The target was a Streptococcus protein annotated as cingulin, or possibly one domain of it. Its binding site was mostly helical, with a strip of hydrophobic and aromatic side chains bordered by charged ones.

Target sequence: MQDKIDRINTEILKDQIALEDLEIDHQKKLKVLEEEYNLLEEDFYRIRTIFEQSAEAAHYDADYFNNPDGLATFYKALGDFSEAAETKFFEDRNQLTQKEEAILTDFSRKKGLLEEELNQKYYQRKRYFEEAES

Starting minibinder, 64 residues: MTFDEALKEIKELEEESGNEFVHLFRILKDLIEVSKETGDEDKIPALTELIKEARKIVEESKKK

This is the structural model for those sequences.
């Protein structure tokens, strides 16, 4: 009887440690994801700033240059670059949102399974204690 | 083309123009530098087209 109690206590401790490790691993994943969001937004902000400044540059260049067709072609290509960067930014942000949802779902599933397993072991230990007292 | 090769070409074009297109070359250098810092090599084809258009502008300015 004491051997069964010792063994179930060891199993309970392993599950408690696994649950704690799962929580730590989950928070680590969320922190990495937050860093990915921050980098994505920083990169896009820098590109947007360049294009906002280019609108003033285009106005100045139009007054200074005697090449309106070449200049218009360049600034159109620049606008196309800006549109492509914006489209990619929103696609990448959507992918990070989907990754976040997957992380949360996986954590909830694993935590639920481990908590259920732990509760069954608590119940079995209670029964072993009751048998030993009888 | 690498980002460093693109920057070198822009510097050469800027010198060839006698610094007449200051704002245009500032835009190109800033775009290349940001793209290089993020490692976004997908932007190289679009940057190559922008440099090609800038080269046409510089060459046309020389015929005056």
């Amino acid at each position: 009887m004491q051997d069964k109690i010792d063994r179930i206590n060891t199993e309970i401790l392993k599950d408690q440690i696994a649950l704690e490790d799962l929580e730590i691993d989950h928070q680590k994943k969320l922190k990495v994801l937050e860093e990915e969001y921050n980098l994505l937004e920083e990169d896009f902000y820098r590109i947007r700033t360049i294009f906002e400044q280019s609108a003033e540059a285009a106005h100045y260049d139009a007054d200074y240059f005697n090449n309106p067709d070449g200049l218009a072609t360049f600034y159109k290509a620049l606008g196309d670059f800006s549109e492509a960067a914006e489209t990619k930014f929103f696609e990448d942000r959507n992918q990070l949102t989907q990754k976040e949802e997957a992380i949360l779902t996986d954590f909830s599933r694993k935590k639920g399974l481990l908590e259920e397993e732990l509760n069954q072991k608590y119940y079995q230990r209670k029964r072993y204690f009751e048998e030993a007292e009888s | 083309m690498t980002f460093d090769e693109a920057l070198k070409e822009i510097k050469e074009l800027e010198e060839e123009s006698g610094n007449e297109f200051v704002h245009l070359f500032r835009i190109l250098k800033d775009l290349i530098e940001v793209s290089k810092e993020t490692g976004d090599e997908d932007k190289i084809p679009a940057l190559t087209e922008l440099i090609k258009e800038a080269r046409k502008i510089v060459e046309e300015s020389k015929k005056k």

The binder met this site with its second and third helices. All structures and binding effects described here were computed, not measured.

The first step, E20→A, increased predicted affinity. In helix 2, the glutamate had only grazed target Y64 and F65, whereas alanine settled against Y64, and the backbone of binder L24 gained a hydrogen bond to target D61. A methyl group probably suited this aromatic patch better than a charge. The mutation was kept.

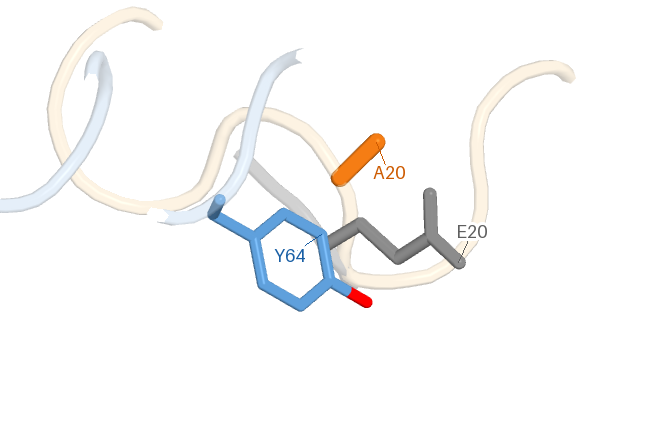
E20→A beside target Y64, with the old side chain gray, the new one orange and target residues blue. Only one of the repeated predictions is pictured each time, with dashes for its possible hydrogen bonds; the discussion ignores those that don't recur across predictions.

L31→H left the design a weaker predicted binder and was dropped. The helix 2 leucine had rested against target I50 and F81. Histidine met F81 and A84 instead, in a different binding pose, suggesting that a polar ring fitted this greasy spot poorly.

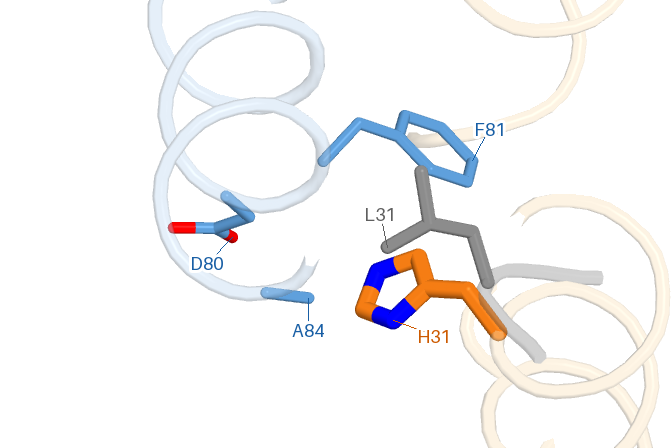
L31→H near target D80, F81 and A84, with the old binder laid onto the new pose.

Following E53→A in helix 3, the binder was expected to bind less tightly, so glutamate stayed. It had only brushed target T73 and F74, while alanine lay against F74, so the contacts did not explain the decline.

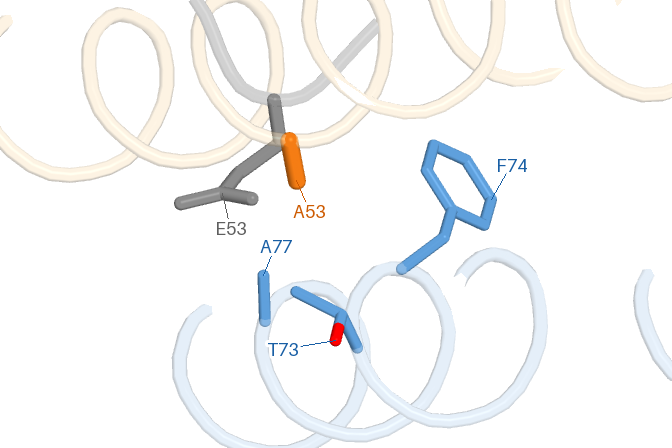
E53→A with target T73, F74 and A77.

When H23→F/A46→M was introduced into the best design so far, modelled binding declined. In helix 2, phenylalanine still touched target A57 and Y60 but lost histidine's hydrogen bonds to D61. That may have outweighed methionine's wider reach in helix 3, from target F81 out to D80 and A84. Neither mutation was kept.

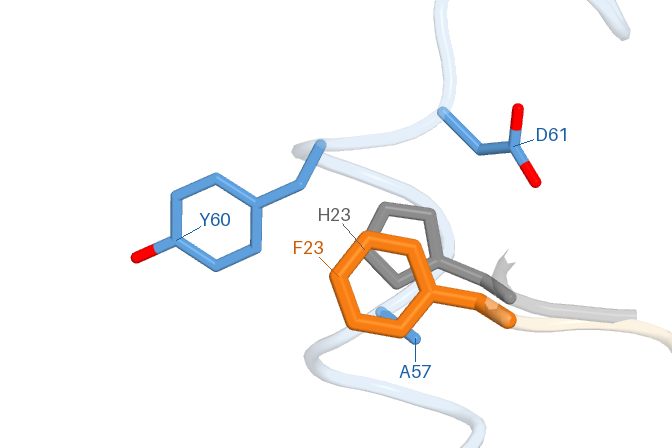
H23→F with target A57, Y60 and D61.

With L50→M, predicted affinity decreased, and leucine stayed. Both side chains reached from helix 3 to target F74, A77, L78 and F81. The unchanged partners offered no explanation, although methionine's flexibility may have carried a cost.

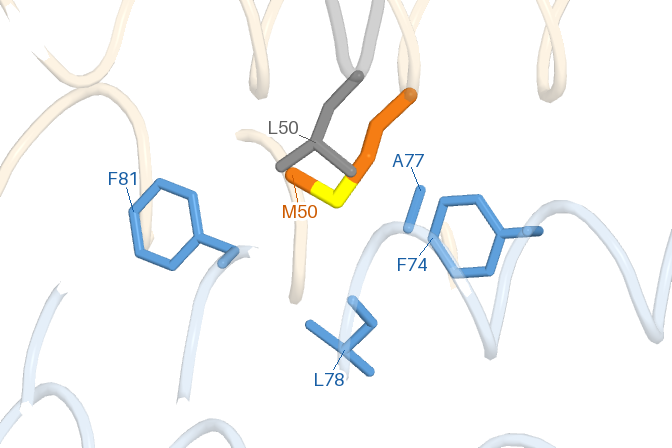
L50→M among target F74, A77, L78 and F81.

L47→I/E53→M made for a weaker predicted binder, and this helix 3 pair was discarded. Methionine engaged target F74 and A77, but isoleucine nearly let go of target F81, and binder L50 lost that ring too. Poorer coverage of F81 was a plausible cause.

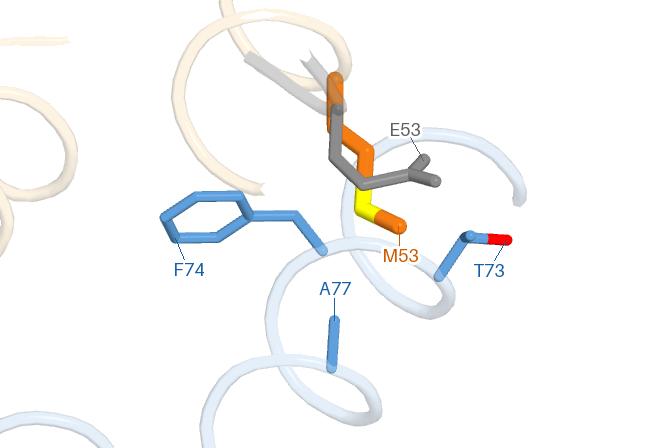
E53→M with target T73, F74 and A77.

After S61→Y, the binder was predicted to hold the target more tightly. Serine, late in helix 3, had no lasting partner, while tyrosine reached target Y64, probably adding useful aromatic packing. Binder I27 also picked up target I50 and Q53. The mutation was carried forward.

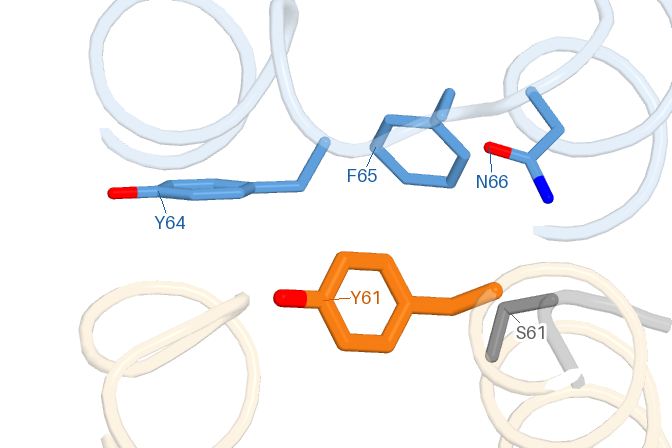
S61→Y with target Y64, F65 and N66.

When V34→A was introduced, computed binding declined, so valine was retained. It had spanned target R46 and I47 from helix 2, but alanine reached only R46. Binder K43 also lost target I47, suggesting that this hydrophobic residue needed covering.

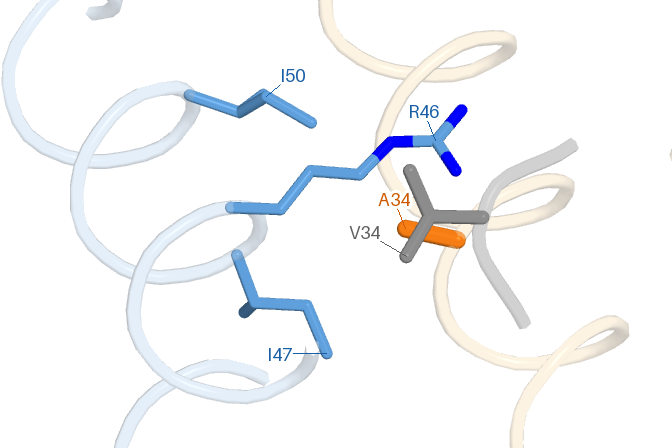
V34→A with target R46, I47 and I50.

With V22→G/K43→I, predicted affinity rose, and both were kept. Position 22 in helix 2 only skimmed target D61 either way. In helix 3, isoleucine kept lysine's contact with target F81 and exchanged I47 and A85 for A84. Binder L24, F25 and L31 gained target A58, F74 and I47, respectively. Broader hydrophobic packing may have helped, though neither mutation was tested alone.

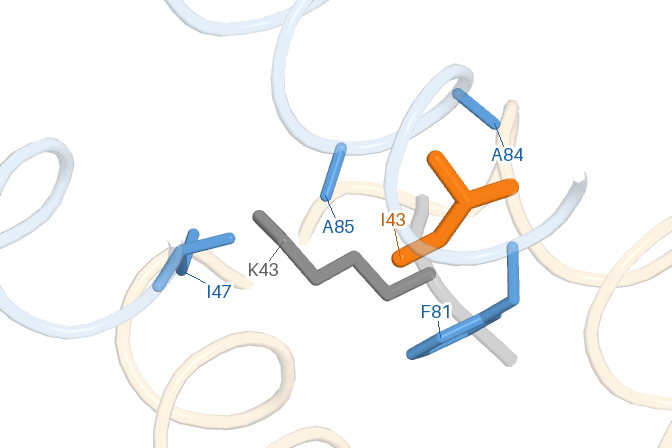
K43→I with target I47, F81, A84 and A85.

E37→K/D40→S/L50→V left the design a stronger predicted binder, and it became the best design so far. In helix 2, E37 had formed a salt bridge with target R46 but sat near the like-charged D43; lysine paired with D43 instead. Loop position 40 stayed against target K88, and valine kept leucine's partners. Relief of charge repulsion was a plausible contributor, but the credit belonged to the set.

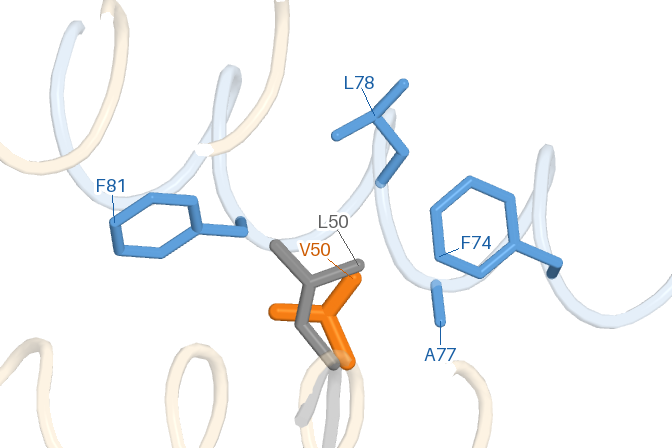
L50→V among target F74, A77, L78 and F81.

Following L24→V/D30→E/V34→A, the binder was expected to bind less tightly, and these helix 2 mutations were dropped. Positions 24 and 30 kept their partners, while position 34 lost target D43 and F89. That echoed the earlier alanine result without clearing the other mutations.

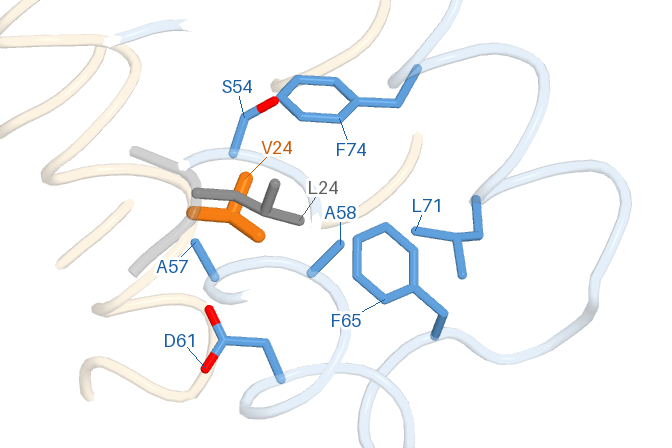
L24→V with target S54, A57, A58, D61, F65, L71 and F74.

When D30→E went in alone, modelled binding held about steady, and aspartate stayed. Either acid leaned on target I50, so the added length seemed to offer little. Binder I27 lost target L78 at no evident cost.

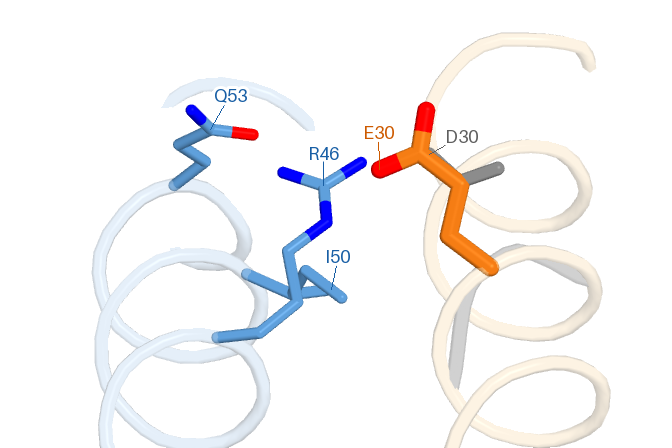
D30→E with target R46, I50 and Q53.

With E53→V, predicted affinity stayed roughly put, and the mutation was not adopted. Glutamate by now lay against target T73, F74 and A77, as did valine, suggesting that the charge was dispensable here.

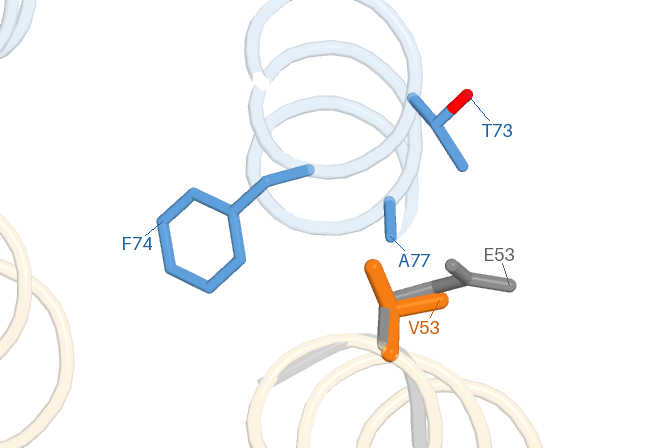
E53→V with target T73, F74 and A77.

I27→T/V34→A produced a far weaker predicted binder and was rejected. From helix 2, I27 had touched target I50, Q53, S54 and L78; the smaller, polar threonine retained only S54. Alanine kept only target R46, and binder L24 lost target A57, D61 and F65. Trimming both side chains apparently loosened the helix's grip.

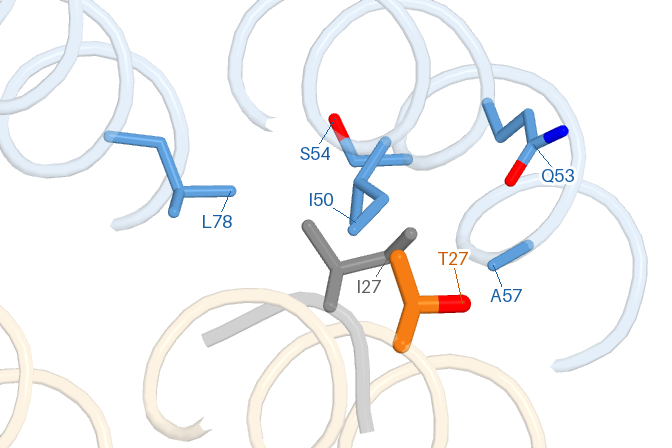
I27→T with target I50, Q53, S54, A57 and L78.

Following I27→T/D42→N, predicted binding was far weaker, and the pair was discarded. The binder could not be placed reliably on the target, so there were no new contacts to interpret. Binder D42 in helix 3 had lacked a stable partner, making the loss of isoleucine the likelier cause.

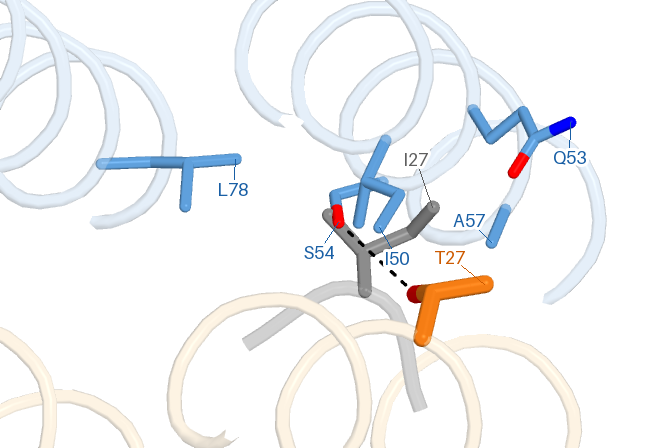
I27→T near target I50, Q53, S54, A57 and L78.

When D30→E/E53→V/K64→S entered the best design so far, computed binding hardly changed, and none was kept. Positions 30 and 53 held their partners. The terminal serine hydrogen-bonded to target N66, which lysine had only grazed, but such a bond may gain little in competition with water.

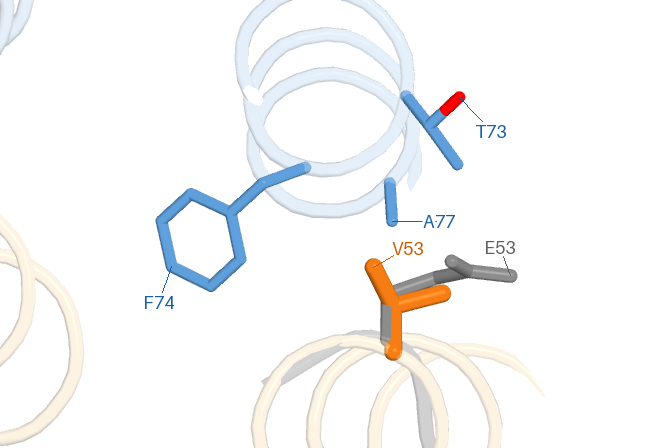
E53→V beside target T73, F74 and A77.

With V50→I/I51→V/E53→V, predicted affinity fell sharply, and these helix 3 mutations were dropped. Position 50 kept its partners, position 51 had no steady ones, and position 53 lost target A77. Binder L28 and A54 lost target F81 and F74, respectively. Since E53→V alone had been neutral, crowding at 50 or altered internal packing at 51 may have contributed.

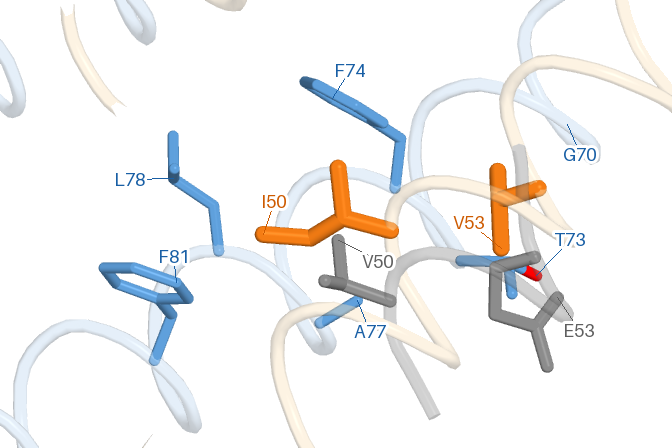
V50→I/E53→V with target G70, T73, F74, A77, L78 and F81.

The overall best design came from the tenth step and carried E20→A/V22→G/E37→K/D40→S/K43→I/L50→V/S61→Y. It was predicted to bind far better than the start, with a confidently modelled interface.

Final sequence: MTFDEALKEIKELEEESGNAFGHLFRILKDLIEVSKKTGSEDIIPALTEVIKEARKIVEEYKKK

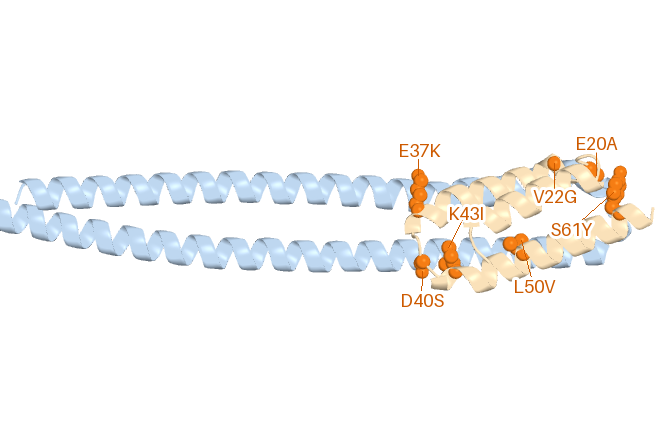
The final complex, with the target pale blue, the binder pale orange and mutated side chains as orange spheres.

The predictions favored a continuous hydrophobic face. Binder L24, I27, L28, L31 and V34 in helix 2, with L47 and V50 in helix 3, together covered target I47, I50, F74, L78 and F81. At one end, alanine at binder position 20 and tyrosine at 61 each helped beside target Y64. The favored polar residues had matching partners: binder H23 hydrogen-bonded to target D61, and binder K37 paired with target D43. The binder's K37, G22, S40, I43 and V50 were supported only in combinations.

Binder position 30 tolerated either acid, and 53 accepted valine, though alanine fared worse in an earlier design. The predictions argued against histidine at 31, alanine at 34 and methionine at 50. With less certainty, because other mutations came along, they also disfavored threonine at 27, phenylalanine at 23 and isoleucine at 47 or 50.